# Nanobody variants against a colicin D immunity domain protein

The target was a colicin D immunity protein domain-containing protein from Synergistes jonesii. Its site was a mostly helical surface, mixing hydrophobic side chains with many acidic ones. All structures and binding outcomes here were predicted computationally, and none was measured.

Target sequence: MEEVIETKAGIQFKEMCEKLVAGELSAKDFAHQYLDLWDGEYDQISEWEYNTYLDDLIMSVSLYEPDPNVYEAEKEDGLLNDDALLADVKKYLEVYREAKNKSDFISHAQNGLFQ

Starting nanobody: DVQLVESGGGLVQAGGSLRLSCAASGFTADYPFWYWGRQAPGKGREWVSGIFKKGNILAYASSVKGRFTISRDNAKNTLYLQMNNLKPEDTALYYCVKVDIDEDSEEPTFYTARYWGQGTQVTVSS

Here is the predicted structure of the unmutated complex.
């Protein structure tokens, strides 16, 4: 099993997801900022962060179509609109949070640290 | 101007292997997504595996992780999918998609173009 390691870059990805879910960032701006962050920071995230949810997110961003006319014309091709991207991000952020909570509990129990 | 041509599909028995190729012409963007999708008979399209700029970022659908390997040859402008331990549920039309991206643009142009291959059929017999 991969070691749980949250990195500075991984926290930036998480915060971007949180802003989208909170309505503070549009789907289009999220996808743009996600790609900018990947280009600059992809080699700084941990294997655990990547395998837990960020690999699923790059799949969803690659399928995202911000132009609603192209989406409607090609939606049977498996593309995602704004609402579908948001739904994916909500789902993956929940997966991340549950994986992190389980790992924090196990780590504290193994190390004998309860507070 | 980008054209994508897939090859390497065919009929194979379960447990077998195939290697798909997607040759691109007219490659123009700095930061493309380049991915394989598939469509099984009577089903929607499914994302399989993708590679992002320089070949350093590789992603796989959970159903193929550990069995499929994506790679690219930048000199040949070709994307590959090595498929091992094939199963009947892997039967599908496999197609590649290249997404050219302009990350300096603000509107709606960070996805400047999406190019689709015609697909290559993979059939896995039980």
């Amino acid at each position: 099993m991969e070691e749980v390691i949250e990195t500075k870059a991984g926290i930036q990805f998480k915060e971007m997801c949180e802003k989208l879910v909170a309505g503070e960032l549009s789907a289009k701006d999220f996808a743009h900022q996600y790609l900018d962050l990947w280009d600059g920071e992809y080699d700084q995230i941990s294997e655990w962060e990547y395998n837990t949810y960020l690999d699923d997110l790059i799949m969803s961003v690659s399928l995202y179509e911000p132009d609603p006319n192209v989406y409607e014309a090609e939606k049977e091709d498996g593309l995602l609109n704004d609402d579908a991207l948001l739904a994916d991000v909500k789902k993956y952020l929940e997966v991340y949070r549950e994986a992190k909570n389980k790992s924090d509990f196990i780590s504290h129990a193994q190390n004998g640290l309860f507070q | 101007d980008v054209q994508l041509v897939e090859s390497g599909g065919g009929l194979v028995q379960a447990g077998g292997s195939l290697r798909l190729s997607c040759a691109a012409s007219g490659f123009t963007a700095d930061y493309p997504f380049w991915y394989w999708g598939r469509q099984a008979p009577g089903k929607g399209r499914e994302w399989v595996s993708g590679i992002f700029k320089k070949g350093n970022i590789l992603a796989y659908a959970s159903s193929v992780k550990g069995r499929f390997t994506i790679s690219r040859d930048n000199a040949k402008n070709t994307l590959y999918l090595q498929m091992n331990n094939l199963k009947p549920e892997d039967t599908a039309l496999y197609y590649c998609v290249k997404v050219d991206i302009d990350e300096d643009s603000e509107e709606p142009t960070f996805y400047t173009a999406r190019y689709w291959g015609q697909g290559t059929q993979v059939t896995v017999s039980s």

Initially, binder F33, Y35 and W47 together covered target L35, I58, M59, S62 and L63. CDR2 reached target W38 and Y42, while CDR3 lay against target H32, L35 and the loop around P66. Each variant mutated the working design, meaning the best binder so far.

## Variant 1

Y31->L in CDR1 and N56->F in CDR2 came out far behind in the prediction. Binder Y31 had lacked a steady partner, while N56 had rested against target Y42. The variant could not be placed reliably, leaving the cause unclear.

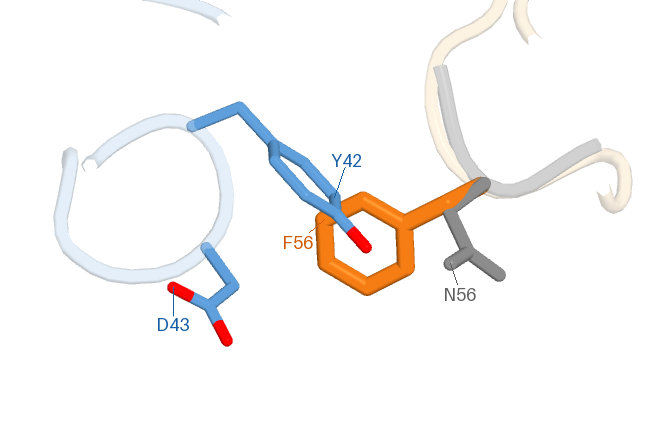
N56->F overlaid on the earlier pose near target Y42 and D43, with the old side chain gray, the new one orange and target residues blue. Here and below, any dashes link polar atoms that lie close in one sampled model; the text goes by what most predictions agree on, which may be fewer bonds.

## Variant 2

A59->L in CDR2 and S105->L in CDR3 were expected to reduce affinity greatly. Binder A59 had grazed target Y50, D55 and I58, and S105 had grazed target H32. No dependable pose emerged, perhaps because a leucine lacked room.

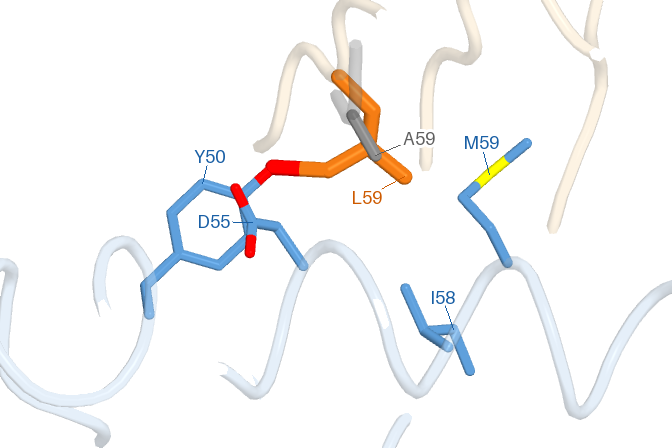
A59->L beside target Y50, D55, I58 and M59.

## Variant 3

With F33->N in CDR1 and E106->K in CDR3, predicted affinity fell sharply. Binder F33 had covered target L35, I58 and S62, whereas E106 had no lasting contact. The new pose was uncertain, possibly reflecting lost hydrophobic packing.

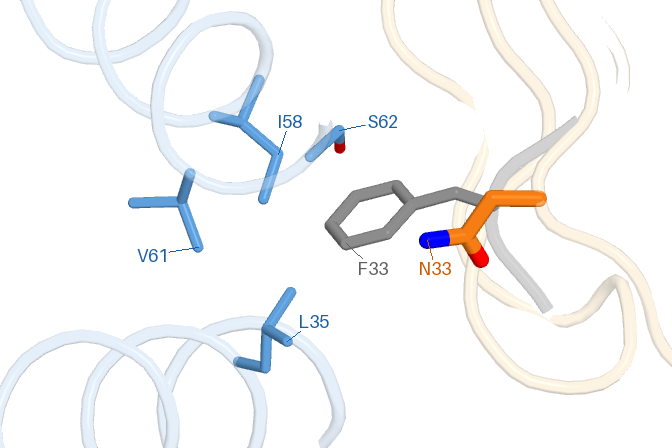
F33->N beside target L35, I58, V61 and S62.

## Variant 4

I57->V in CDR2 and P108->G in CDR3 came out ahead in the prediction and were carried forward. Valine loosened contact with target W38 and Y42, and glycine gave up target K28. Elsewhere, binder K53 lost its salt bridge to target D39, but binder E103 and T112 gained hydrogen bonds to target H32 and E65, respectively. A more flexible CDR3 may have settled better, though neither mutation was tested alone.

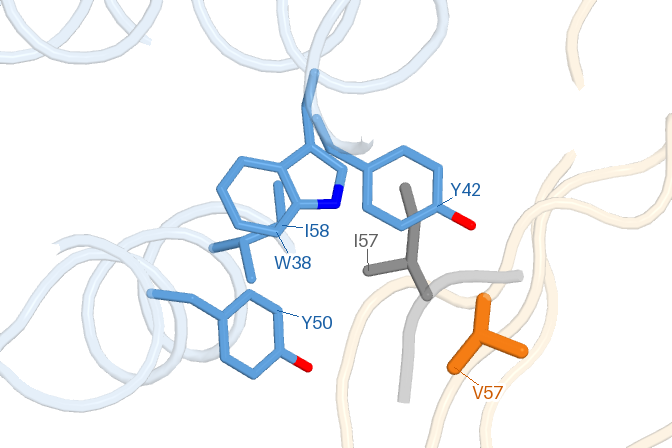
I57->V beside target W38, Y42, Y50 and I58.

## Variant 5

S105->D and T109->D, both in CDR3, left predicted affinity about level and were not kept. Neither original residue had a steady partner. Binder D109 formed a salt bridge with target K28, perhaps offset by the cost of desolvating the charges.

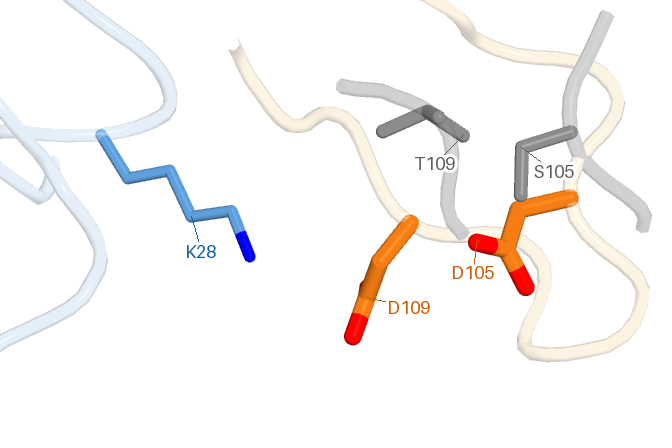
T109->D and S105->D with target K28.

## Variant 6

The prediction put Y31->K in CDR1 and F52->N in CDR2 behind the working design. In a shifted pose, lysine formed a salt bridge with target D36. Phenylalanine had touched target L35, W38 and D39, but asparagine retained only W38, so lost packing may have outweighed the new charge pair.

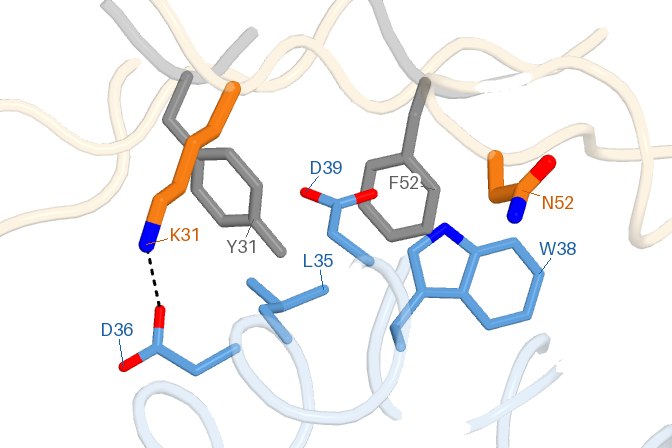
F52->N and Y31->K near target L35, D36, W38 and D39.

## Variant 7

Y31->W and N56->W were expected to reduce affinity severely. Binder Y31 had no regular contact, but N56 had been hydrogen-bonding to target D39 and leaning on Y42. Tryptophan may not have fitted there, although no reliable pose was available to check.

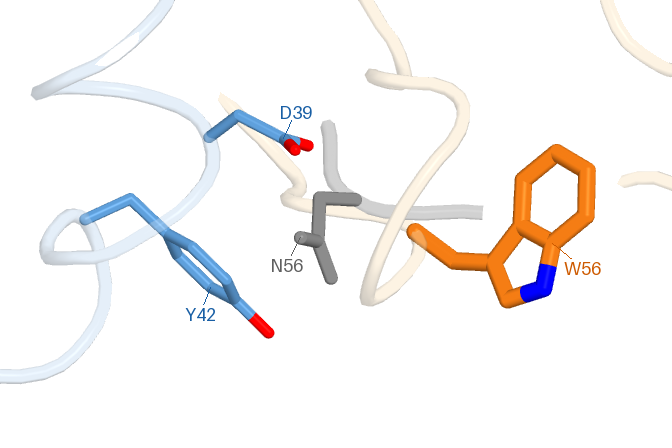
N56->W beside target D39 and Y42.

## Variant 8

L58->T in CDR2 and E103->L in CDR3 were expected to enhance affinity, and both entered the working design. Glutamate had hydrogen-bonded to target H32 but sat near the like-charged D36. Leucine bonded to H32 through its backbone and lay against target L35, D36 and D39. The pose shifted, and the backbone hydrogen bond of binder residue 58 moved from target W38 to Y50. Relief of charge repulsion plausibly contributed, but was not isolated.

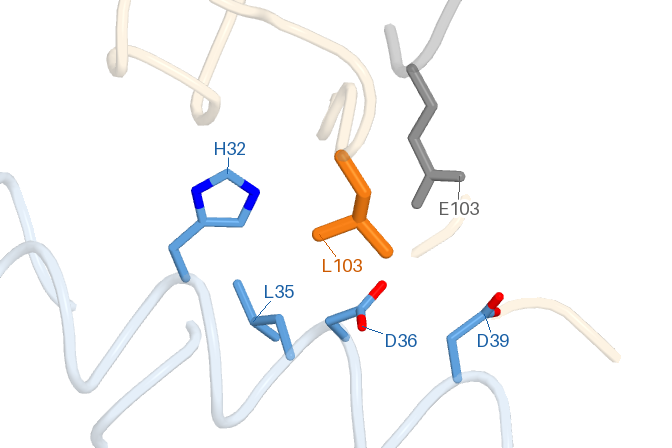
E103->L near target H32, L35, D36 and D39, with the old binder overlaid on the new pose.

## Variant 9

The CDR3 pair G108->W and Y111->W fell far behind in the prediction. Binder W108 reached target H32 and L35, where glycine had only skimmed K28. Position 111, however, lost its packing against target L35, S62, Y64 and P66 and its hydrogen bond to the V61 backbone. The new contacts apparently could not compensate.

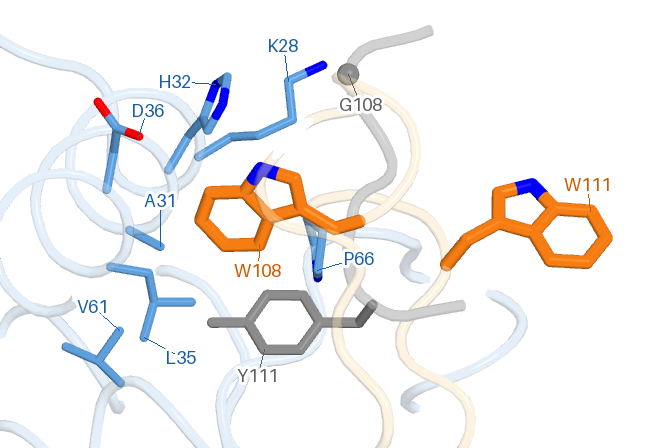
Y111->W and G108->W near target K28, H32, L35, V61 and P66.

## Variant 10

With Y31->F and G108->N, the variant came out ahead in the prediction and became the working design. Binder F31, like the tyrosine, had no steady partner. Asparagine replaced glycine's faint contact with target K28 with a hydrogen bond to H32, and binder F110 gained target Y64 and P66. CDR3 may have been better seated, though an indirect effect of F31 remained possible.

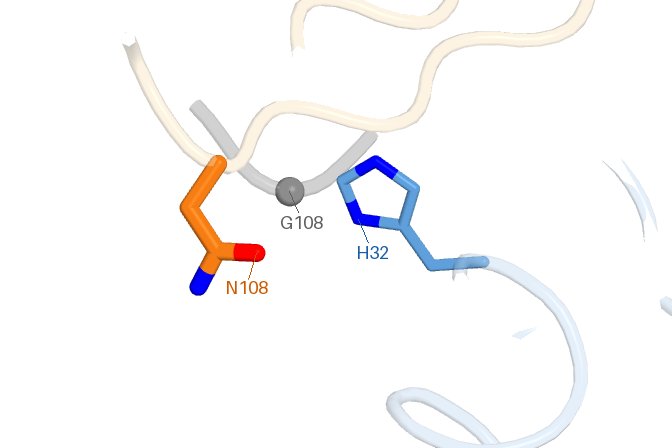
G108->N beside target H32, with the old binder overlaid on the new pose.

## Variant 11

A large drop in predicted affinity followed G55->T in CDR2 and T109->D. Threonine added contact with target Y42, while aspartate gained a salt bridge to target K28 and a backbone hydrogen bond to H32. These gains did not explain the result, though glycine permits backbone shapes that threonine disfavors.

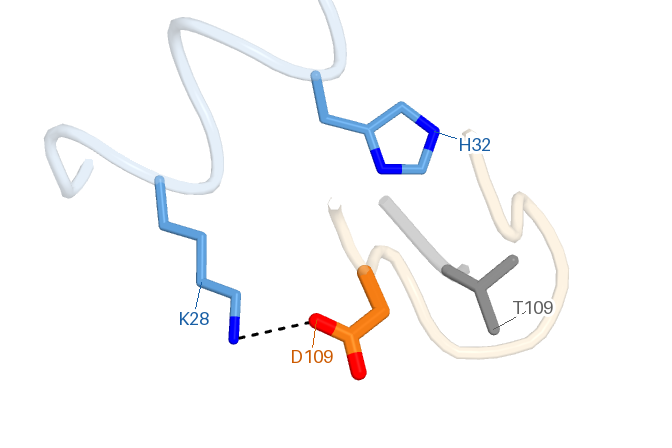
T109->D beside target K28 and H32.

## Variant 12

Y35->H in CDR1 and F52->D came out far behind in the prediction. Histidine kept tyrosine's contact with target L63 and hydrogen-bonded to S62. Binder F52 had nestled against target I58 and M59, whereas aspartate only brushed W38 and M59. A charge probably suited this hydrophobic patch poorly.

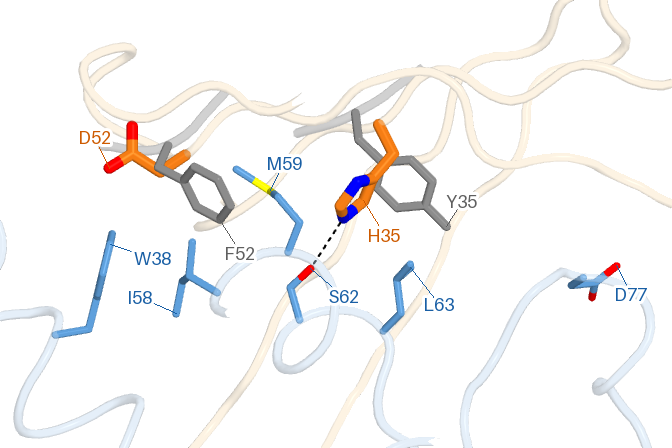
F52->D and Y35->H near target W38, I58, M59, S62 and L63.

## Variant 13

Y35->H with T112->P in CDR3 was expected to reduce affinity. This time histidine scarcely reached target L63, while proline traded a slight contact with target E65 for packing against P66. Binder F33 also lost target M59, suggesting a looser hydrophobic center.

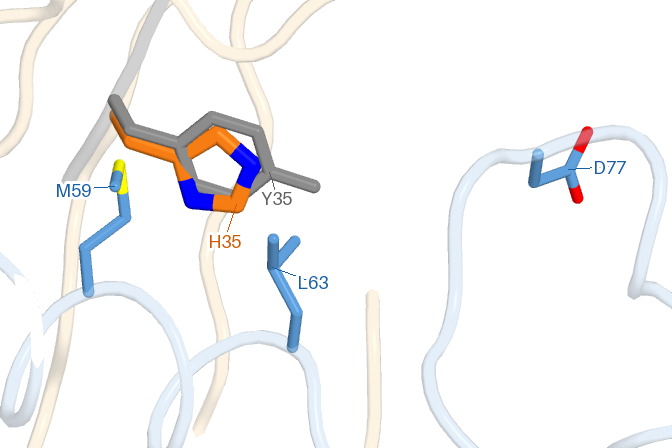
Y35->H beside target M59, L63 and D77.

## Variant 14

S105->D and T109->D, now on the newer working design, again made little predicted difference and were dropped. Light contacts with target H32 became hydrogen bonds, and binder D109 paired with target K28. Repulsion between binder D105 and target D36 may have cancelled those gains.

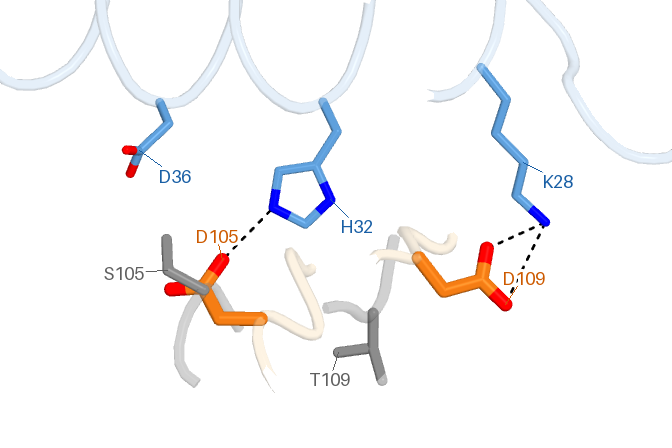
S105->D and T109->D near target K28, H32 and D36.

## Variant 15

F52->D combined with T109->D was expected to reduce affinity greatly. Neither aspartate held a steady contact, and the ring's packing against target I58 and M59 disappeared. Alongside variants 6 and 12, this suggested a hydrophobic preference at binder position 52.

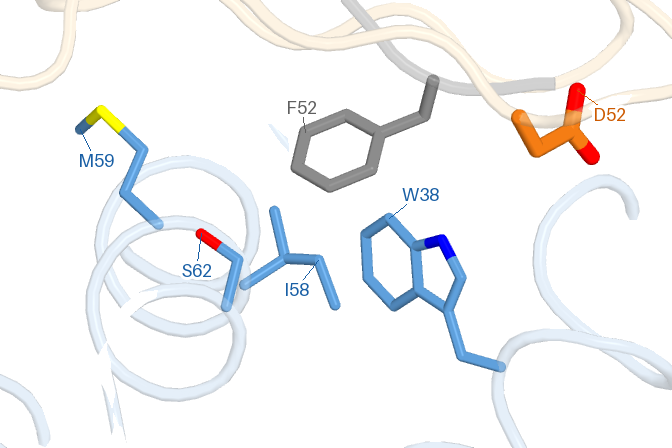
F52->D near target W38, I58, M59 and S62.

## Variant 16

I101->V and F110->L in CDR3 roughly tied with the working design in the prediction and were not adopted. Valine drew back from target L35, but leucine preserved phenylalanine's contacts with target A31, L35, Y64 and P66 and added H32. An aromatic ring seemed dispensable there.

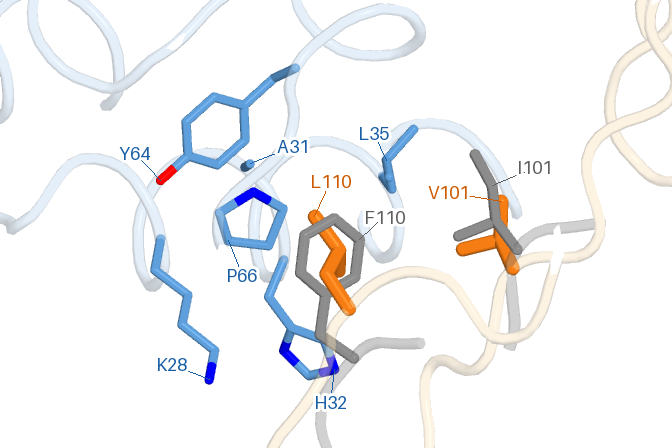
F110->L and I101->V near target A31, H32, L35, Y64 and P66.

## Variant 17

The prediction placed N56->I and F110->M behind. Isoleucine, like asparagine, only grazed target Y42. Methionine kept target A31, L35 and P66 but lost Y64. Either the flexible methionine or the loss of a polar CDR2 residue could have been responsible.

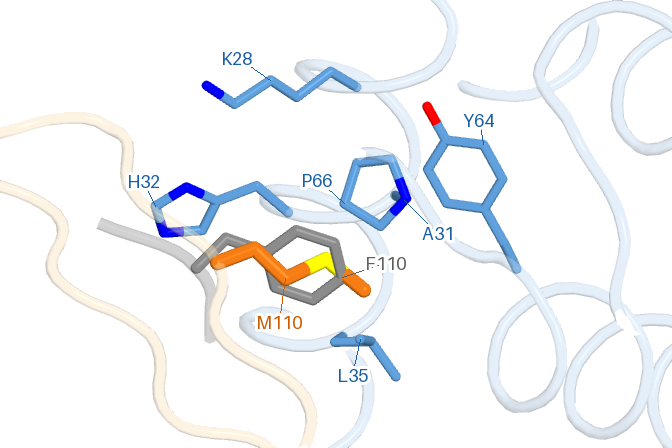
F110->M near target A31, L35, Y64 and P66.

## Variant 18

Y35->R with K53->E in CDR2 came out far behind in the prediction. Arginine still touched target L63, although binder W47 no longer did. Lysine had formed a salt bridge and hydrogen bond with target D39 and lain against Y42. Glutamate kept none of these, probably because the acidic surface repelled it.

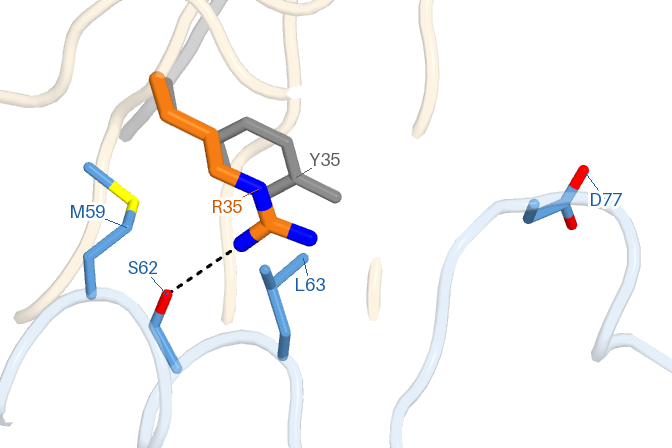
Y35->R beside target M59, S62, L63 and D77.

## The final design

Variant 10 was the best overall, carrying Y31->F, I57->V, L58->T, E103->L and P108->N relative to the start. It came out far ahead of the starting nanobody in the prediction, with a moderately confident interface.

Final sequence: DVQLVESGGGLVQAGGSLRLSCAASGFTADFPFWYWGRQAPGKGREWVSGIFKKGNVTAYASSVKGRFTISRDNAKNTLYLQMNNLKPEDTALYYCVKVDIDLDSEENTFYTARYWGQGTQVTVSS

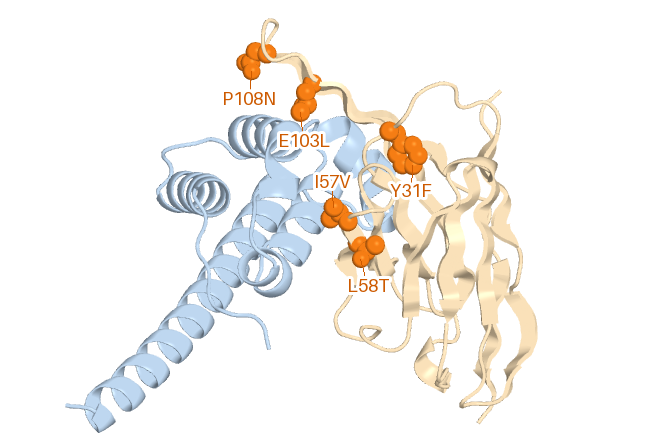
The final complex, with the target pale blue, the binder pale orange and side chains that differ from the start as orange spheres.

## What the target wanted from a binder

Because mutations came in pairs, preferences at single positions remained inferences. The predictions favored an aromatic center, with binder F33, Y35, W47 and F52 covering target I58, M59, S62 and L63. Around it, positively charged binder R45, K53, K65 and R114 paired with target D77, D39, D55 and E65, respectively.

In CDR3, the favored design had leucine at 103 beside target L35 and D36, a small hydrogen-bonding residue at 108 for target H32, and tyrosine at 111. Position 110 accepted phenylalanine or leucine. CDR2 fared best with compact residues from 55 to 59.

The predictions argued against bulky replacements in that CDR2 stretch, polar or charged substitutions in the aromatic center, and an acid at binder position 53. Variants that added salt bridges to target K28 or D36 brought no predicted gain.